An aspartate in a loop of the target, a DUF1902 domain-containing protein from Hyphomicrobiales, meets three residues of the starting minibinder at once. Two lie in the binder's first strand, which pairs with a target strand, and one lies in its helix.

Target sequence: MSEKLRVICYQDHGVWLAQALEHDICVQADSLDDLYGRLEVAVRLESESGGLDNIAPAPAHFQRMWDKKAGSYTPMSANSDHYEMALAA

Starting binder, 93 residues: MLVRARMLSRIYRKGKLVITFLVSFEENGKRRIYRFVGEFDLKTEDVEILARDPIDEKDLEIAMKLVEEFGKKLVKQYKERLKRYEEEEEENN

The two are predicted to dock like this:
């Protein structure tokens, strides 16, 4: 069973980070293309090894970041049936 | 010779942090790069290596020390972030 993940993308000291909300999965990379690929790999590996149900939600701080972006985020090319991605400013 | 560890990903599950590291060795202008996946117990900070790239025995010893040391710091930072977020929630409510 696969559900759509909400993912916040942001930069910290020149590095891109992607933090999922429903499951506390965080990846980082030097570029957005690498970031998206790394996120997919991390999610797939966890899904195959034990399922995402064992991964607790992200800290509440990230839900507040998402709520701040609600209705104003720019759709990202990585959005899909599996991911809703938002760029935090 | 410079040796560095970077975090590529961090996943929290069942009281454990699963961290993927990139360990790089730079020597004479050349780089050797190895990936390690470590599972750290949040309470004890003990590590179990779940996976790693093939690596020379000499490099392995150095990389393992760095992964353990850096991983323990990442675990402590994660626990401190959780405490800070809880304090923010109480102040905002």
């Amino acid at each position: 069973m696969s559900e759509k993940l909400r993912v916040i993308c942001y930069q910290d000291h020149g590095v891109w980070l992607a933090q999922a909300l429903e499951h506390d999965i965080c990846v980082q990379a030097d570029s957005l293309d690498d970031l998206y690929g790394r996120l997919e790999v991390a999610v797939r590996l966890e899904s195959e090894s034990g399922g995402l149900d064992n991964i607790a939600p992200a800290p509440a701080h990230f839900q507040r970041m998402w709520d701040k972006k609600a209705g104003s985020y720019t759709p990202m090319s990585a959005n899909s049936d599996h991911y809703e991605m938002a760029l935090a400013a | 010779m410079l040796v560095r560890a970077r975090m590529l990903s961090r996943i929290y599950r069942k009281g454990k942090l699963v961290i993927t590291f990139l360990v790089s060795f730079e020597e004479n202008g050349k780089r050797r790069i190895y990936r390690f996946v470590g599972e750290f117990d949040l309470k004890t900070e003990d590590v179990e290596i779940l996976a790693r790239d093939p690596i020379d025995e000499k490099d392995l010893e150095i990389a393992m020390k760095l992964v353990e040391e850096f991983g323990k710091k990442l675990v402590k930072q994660y626990k401190e972030r959780l405490k800070r977020y809880e304090e923010e929630e109480e102040e905002n409510n």

That aspartate is the target's Asp24. Every structure and effect on binding described here is computed rather than measured. Each variant makes one substitution in the baseline, the best binder so far.

## Arginine 13 to glutamine

Arg13, in the binder's first strand, forms a salt bridge with target Glu46 and rests against target Ile55. Is a glutamine variant better, worse or tied?

Prediction: Worse. No reliable bound arrangement emerges. The shorter, neutral glutamine may fail to maintain these contacts.

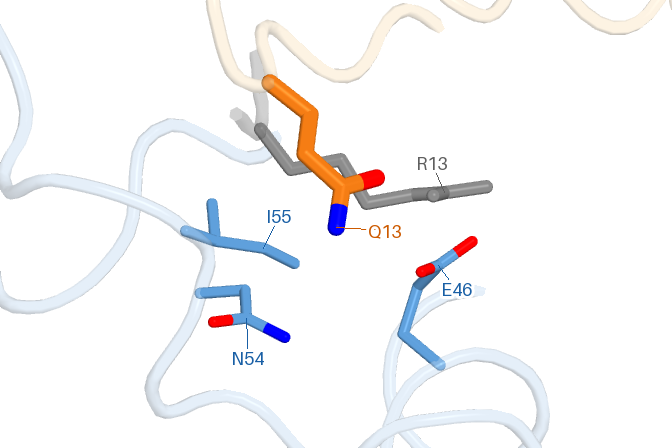
Arginine 13 to glutamine, with the old side chain gray, the new one orange, and target Glu46, Asn54 and Ile55 blue. These views use one predicted model apiece and draw its polar contacts as dashes; the text follows the consensus of the predictions, so the two can differ.

## Arginine 10 to lysine

On the same strand, Arg10 makes a salt bridge to target Asp24, a hydrogen bond to target Gln19 and a backbone pairing with target Cys26. Does lysine outperform the baseline?

Prediction: No, it underperforms, and the binder's placement is uncertain. Lysine keeps the charge but probably cannot engage two partners as arginine's broad guanidinium group does.

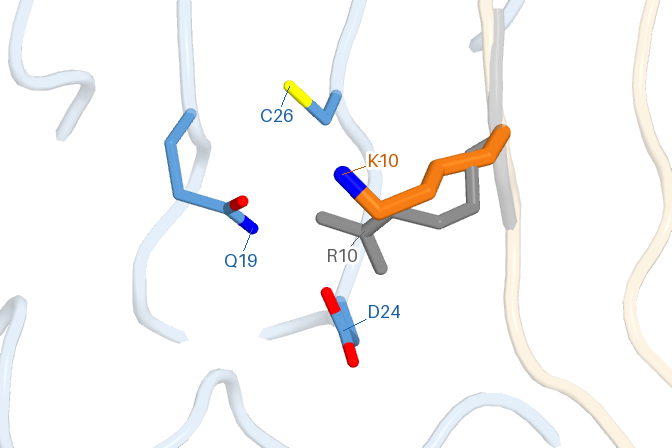
Arginine 10 to lysine, with target Gln19, Asp24 and Cys26.

## Isoleucine 11 to tryptophan

The binder's next residue, Ile11, nestles against target Ile25, Glu46 and Ile55. Does tryptophan raise, lower or preserve binding?

Prediction: It lowers it. The complex cannot be modelled with confidence, perhaps because the double ring is too large for this space.

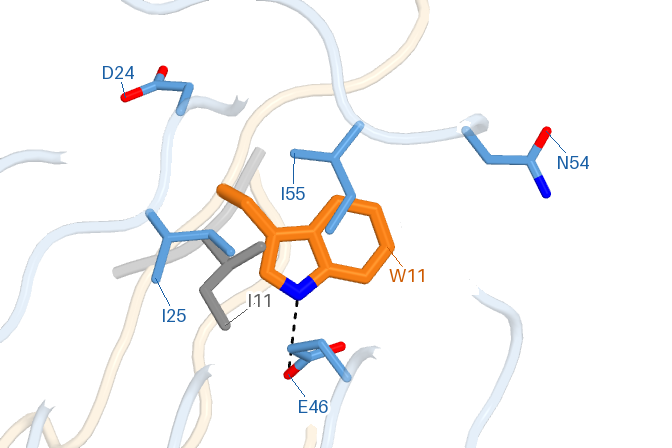
Isoleucine 11 to tryptophan, with target Asp24, Ile25, Glu46, Asn54 and Ile55.

## Serine 9 to aspartate

Ser9, also in the first strand, lies against target Val27. How would you tag aspartate: better, worse or tie?

Prediction: Worse. No dependable structure results. A likely cost is pressing a charged group against a nonpolar neighbor.

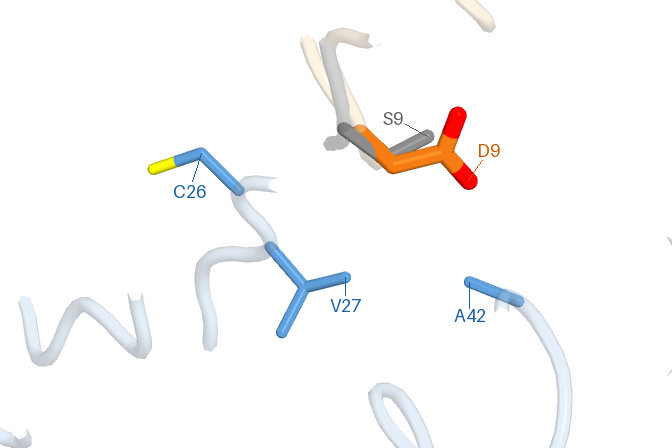
Serine 9 to aspartate, with target Cys26, Val27 and Ala42.

## Glutamate 89 to arginine

Glu89, in the binder's helix, only grazes target Ala60 and Arg64. Is it fair to say arginine beats the baseline?

Prediction: No, it falls short, without a convincing docked position. The reversed charge may repel the target's Arg64.

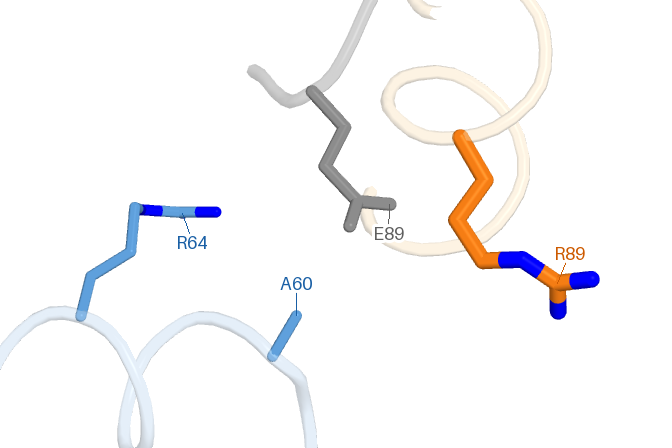
Glutamate 89 to arginine, laid onto the earlier design's pose, with target Ala60 and Arg64.

## Tyrosine 12 to arginine

In the first strand, Tyr12 pairs its backbone with target Asp24 and leans on both that residue and target Ala56. Does arginine strengthen binding, weaken it or leave it alone?

Prediction: It strengthens it, and this variant becomes the baseline. Arg12 keeps the Asp24 contacts and adds a backbone hydrogen bond to target Ala56, while binder Arg13 loses its packing against target Ile55. The added bond, or positive charge near the aspartate, may explain the gain.

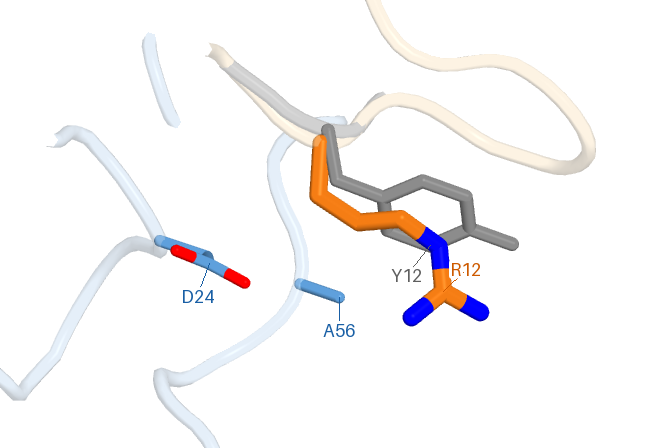
Tyrosine 12 to arginine, with target Asp24 and Ala56.

## Tyrosine 85 to leucine

In this baseline, Tyr85 of the binder's helix sits against target Pro59, His61 and Phe62. Is leucine better, worse or tied?

Prediction: Worse. The binder finds no clear seat on the target. Leucine's branched shape may fit poorly where the flat ring lies.

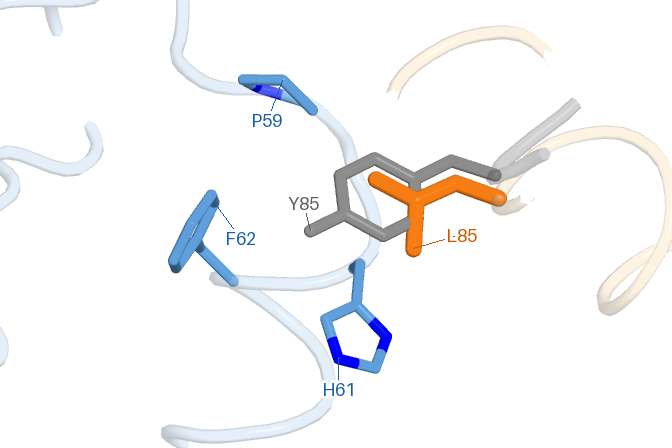
Tyrosine 85 to leucine, with target Pro59, His61 and Phe62.

## Tyrosine 85 to glycine

Glycine removes the same side chain from beside target Pro59, His61 and Phe62 altogether. Does it outperform the baseline?

Prediction: No, it is on par, so tyrosine stays. Gly85 just brushes target Ala60 and Arg64, while binder Tyr78 gains contact with target Pro59, possibly compensating for the missing ring.

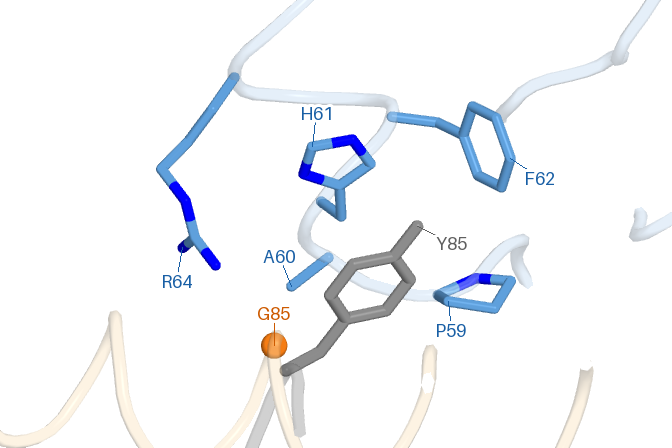
Tyrosine 85 to glycine, with target Pro59, Ala60, His61, Phe62 and Arg64.

## Tyrosine 85 to phenylalanine

Binder Tyr85 still meets target Pro59, His61 and Phe62. Does phenylalanine, the same ring without its hydroxyl, raise, lower or preserve binding?

Prediction: It lowers it, leaving no trustworthy model of the complex. The contacts do not explain why losing the hydroxyl hurts when losing the whole side chain does not.

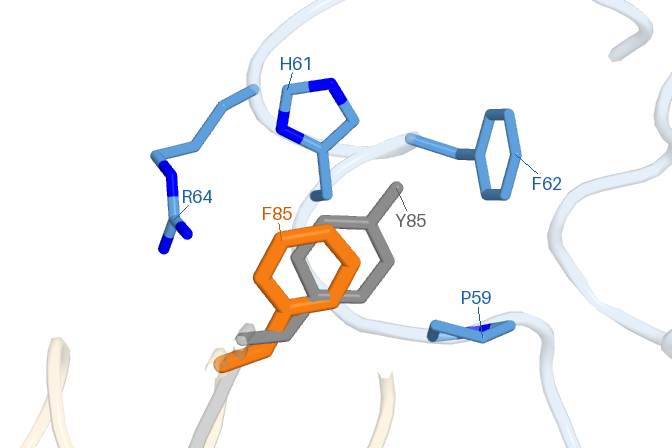
Tyrosine 85 to phenylalanine, with target Pro59, His61, Phe62 and Arg64.

## Arginine 81 to methionine

One helical turn earlier, binder Arg81 has no lasting contact with the target. Which tag fits methionine: better, worse or tie?

Prediction: Better, and the substitution is kept. Met81 settles against target Pro59 and Phe62, and that proline trades its contact with binder Tyr85 for one with binder Tyr78. A flexible, nonpolar side chain probably suits this hydrophobic patch better than a charged one.

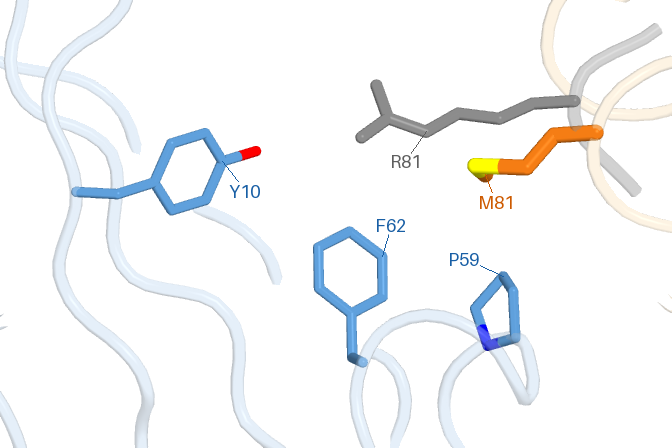
Arginine 81 to methionine, with target Tyr10, Pro59 and Phe62.

## Arginine 6 to glutamate

Arg6, early in the binder's first strand, forms a salt bridge with target Asp30. Does glutamate improve on the baseline?

Prediction: Yes, and it is carried forward. The bridge is gone and Glu6 finds no consistent target partner, so the contacts leave this gain unexplained.

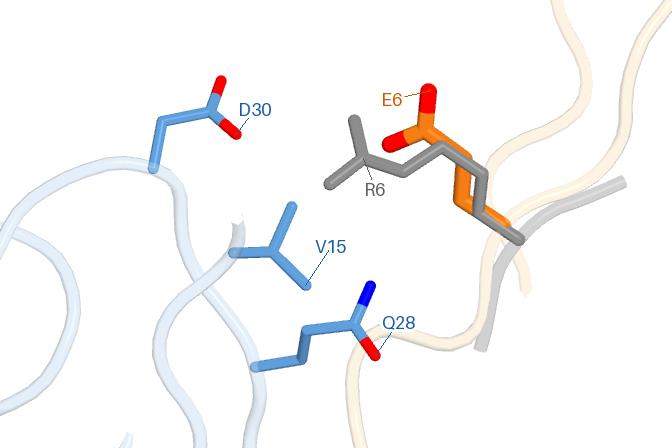
Arginine 6 to glutamate, with target Val15, Gln28 and Asp30.

## Tyrosine 85 to glycine, revisited

With Met81 and Glu6 in the binder, Tyr85 now rests only on target Ala60. Does glycine raise, lower or preserve binding here?

Prediction: It raises it, and joins the baseline. Gly85 skims target Ala60 and His61, while binder Arg35, in the third strand, comes near the like-charged target Arg38. Neither change explains the gain, though Met81 may have made the ring dispensable. The earlier tie shows how much a substitution depends on its background.

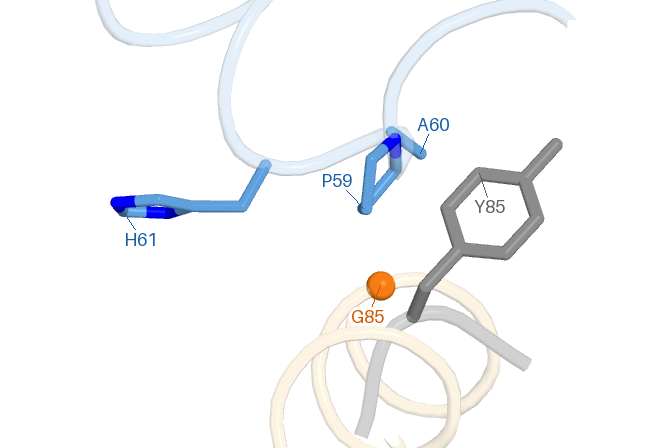
Tyrosine 85 to glycine, with target Pro59, Ala60 and His61.

## Glutamate 89 to aspartate

Binder Glu89 now makes only glancing contact with target Ala60. Is the shorter aspartate better, worse or tied?

Prediction: A tie, so glutamate stays. Asp89 forms a salt bridge with target Arg64, binder Arg13 bonds to the backbone of target Gly51, and binder Arg35 no longer crowds target Arg38. Attractive-looking contacts need not add up to a predicted gain.

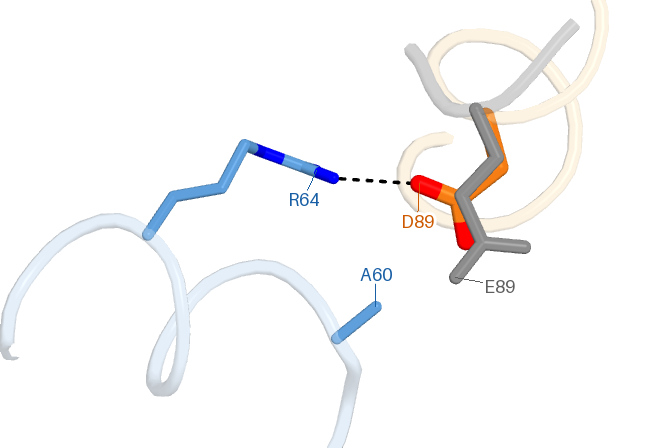
Glutamate 89 to aspartate, with target Ala60 and Arg64.

## Glutamate 88 to glutamine

Next door in the helix, Glu88 lies against target Arg64 and forms a salt bridge with it. Does glutamine outperform the baseline?

Prediction: No, the two are level, and the baseline stands. Gln88 keeps the packing and replaces the bridge with a hydrogen bond, suggesting that a neutral polar partner is enough.

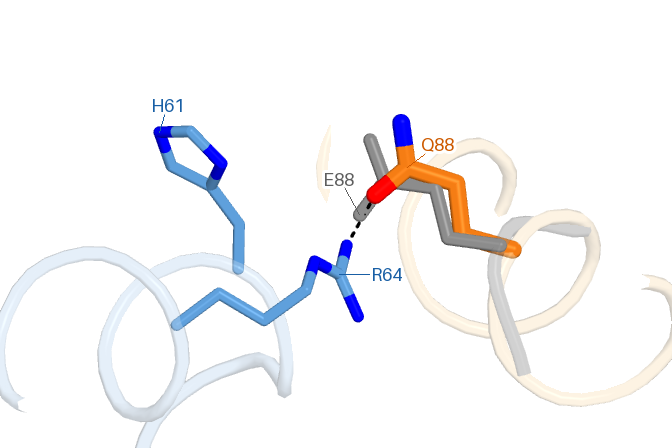
Glutamate 88 to glutamine, with target His61 and Arg64.

## Aspartate 46 to glutamate

The binder's Asp46, in its fourth strand, has no regular partner on the target. Does glutamate raise, lower or preserve binding?

Prediction: It preserves it, and is not adopted. The new side chain also stays clear of the target, which probably explains the tie.

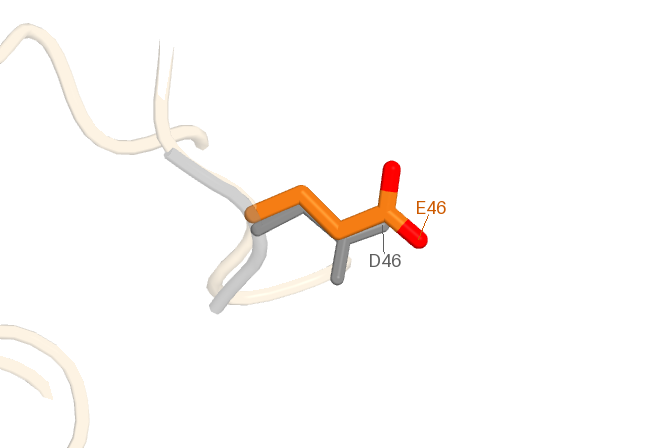
Aspartate 46 to glutamate, with no target residue close enough to draw.

## Arginine 10 to glutamine

Binder Arg10 still bonds to target Gln19 and Asp24, and both pairs with and presses against target Cys26. Is glutamine better, worse or tied?

Prediction: Worse. Gln10 retains only the backbone pairing. Elsewhere, binder Met7 gains packing against target Gln28, binder Arg13 bonds to the backbone of target Gly51, and binder Arg35 parts from target Arg38. These apparently cannot replace the lost side-chain interactions. Together with the lysine variant, this suggests that both charge and shape matter.

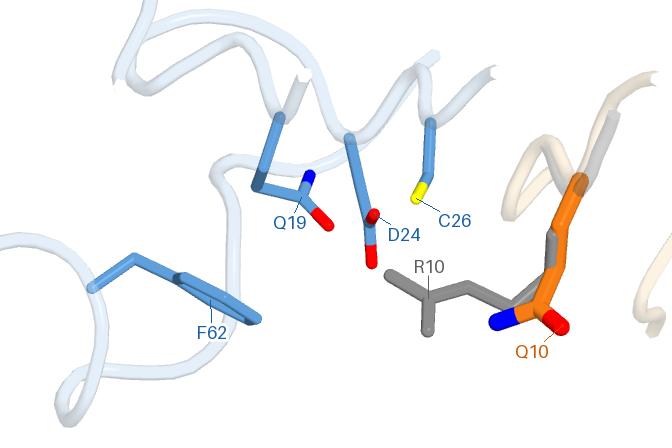
Arginine 10 to glutamine, with target Gln19, Asp24, Cys26 and Phe62.

## Glycine 85 to alanine

Gly85, in the binder's helix, scarcely reaches target Ala60 and His61. Does alanine beat the baseline?

Prediction: No, it performs about the same, and glycine stays. Ala85 grazes target Ala60, while binder Tyr78 loses contact with target Pro59. That loss may offset alanine's usual advantage in helices.

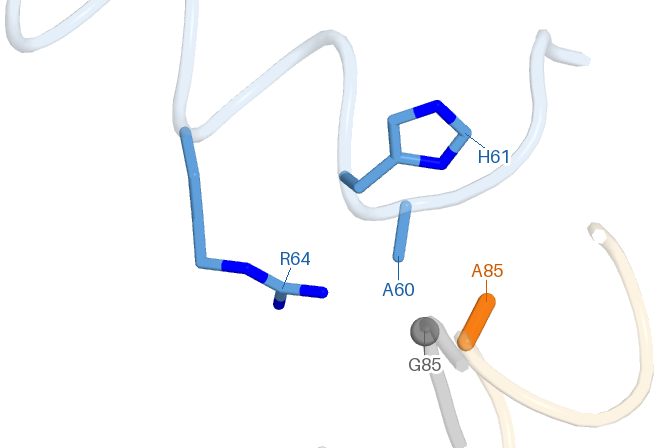
Glycine 85 to alanine, with target Ala60, His61 and Arg64.

## Arginine 13 to histidine

Binder Arg13 holds its salt bridge to target Glu46 and again touches target Ile55. Does histidine raise, lower or preserve binding?

Prediction: It preserves it, and arginine stays. His13 hydrogen bonds to the glutamate and still rests on the isoleucine. Keeping both contacts may matter more than a full positive charge.

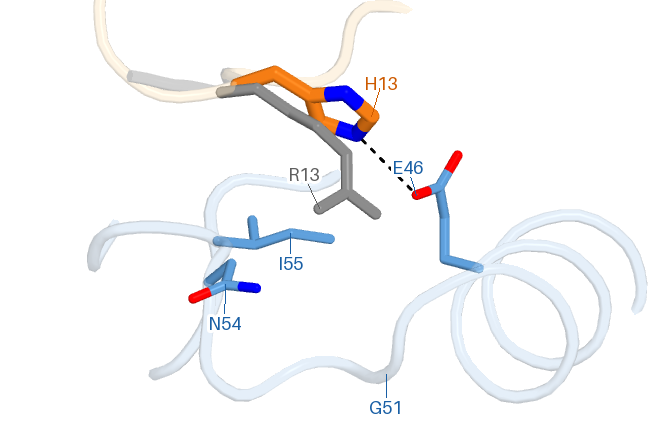
Arginine 13 to histidine, with target Glu46, Gly51, Asn54 and Ile55.

## What the target asks of a binder

The best design carries four substitutions: arginine 6 to glutamate, tyrosine 12 to arginine, arginine 81 to methionine and tyrosine 85 to glycine. Its predicted binding is far better than the starting binder's, and its interface is modelled with confidence.

Final binder: MLVRAEMLSRIRRKGKLVITFLVSFEENGKRRIYRFVGEFDLKTEDVEILARDPIDEKDLEIAMKLVEEFGKKLVKQYKEMLKRGEEEEEENN

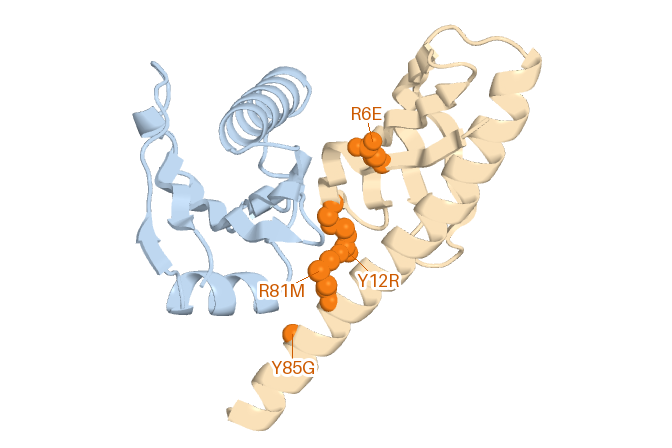
The final complex, with the target pale blue, the binder pale orange and side chains that differ from the start as orange spheres.

The predictions favor a binder strand whose positions 8, 10 and 12 pair with the backbones of target Gln28, Cys26 and Asp24. They favor arginine at 10 to engage target Gln19 and Asp24, isoleucine at 11 against target Ile25 and Ile55, and arginine over tyrosine at 12. Either arginine or histidine at 13 can reach target Glu46. Glutamate is preferred to arginine at 6, for no evident reason.

On the binder's helix, they favor Tyr78 bonding to target Asp24, with Tyr78, Met81 and Leu82 covering the hydrophobic patch at target Pro59 and Phe62. In that setting, position 85 does well with glycine or alanine, and 88 with glutamate or glutamine facing target Arg64.

The substitutions to avoid, by these predictions, are aspartate at 9, lysine or glutamine at 10, tryptophan at 11, glutamine at 13 and arginine at 89, along with leucine or phenylalanine at 85, at least while position 81 is arginine.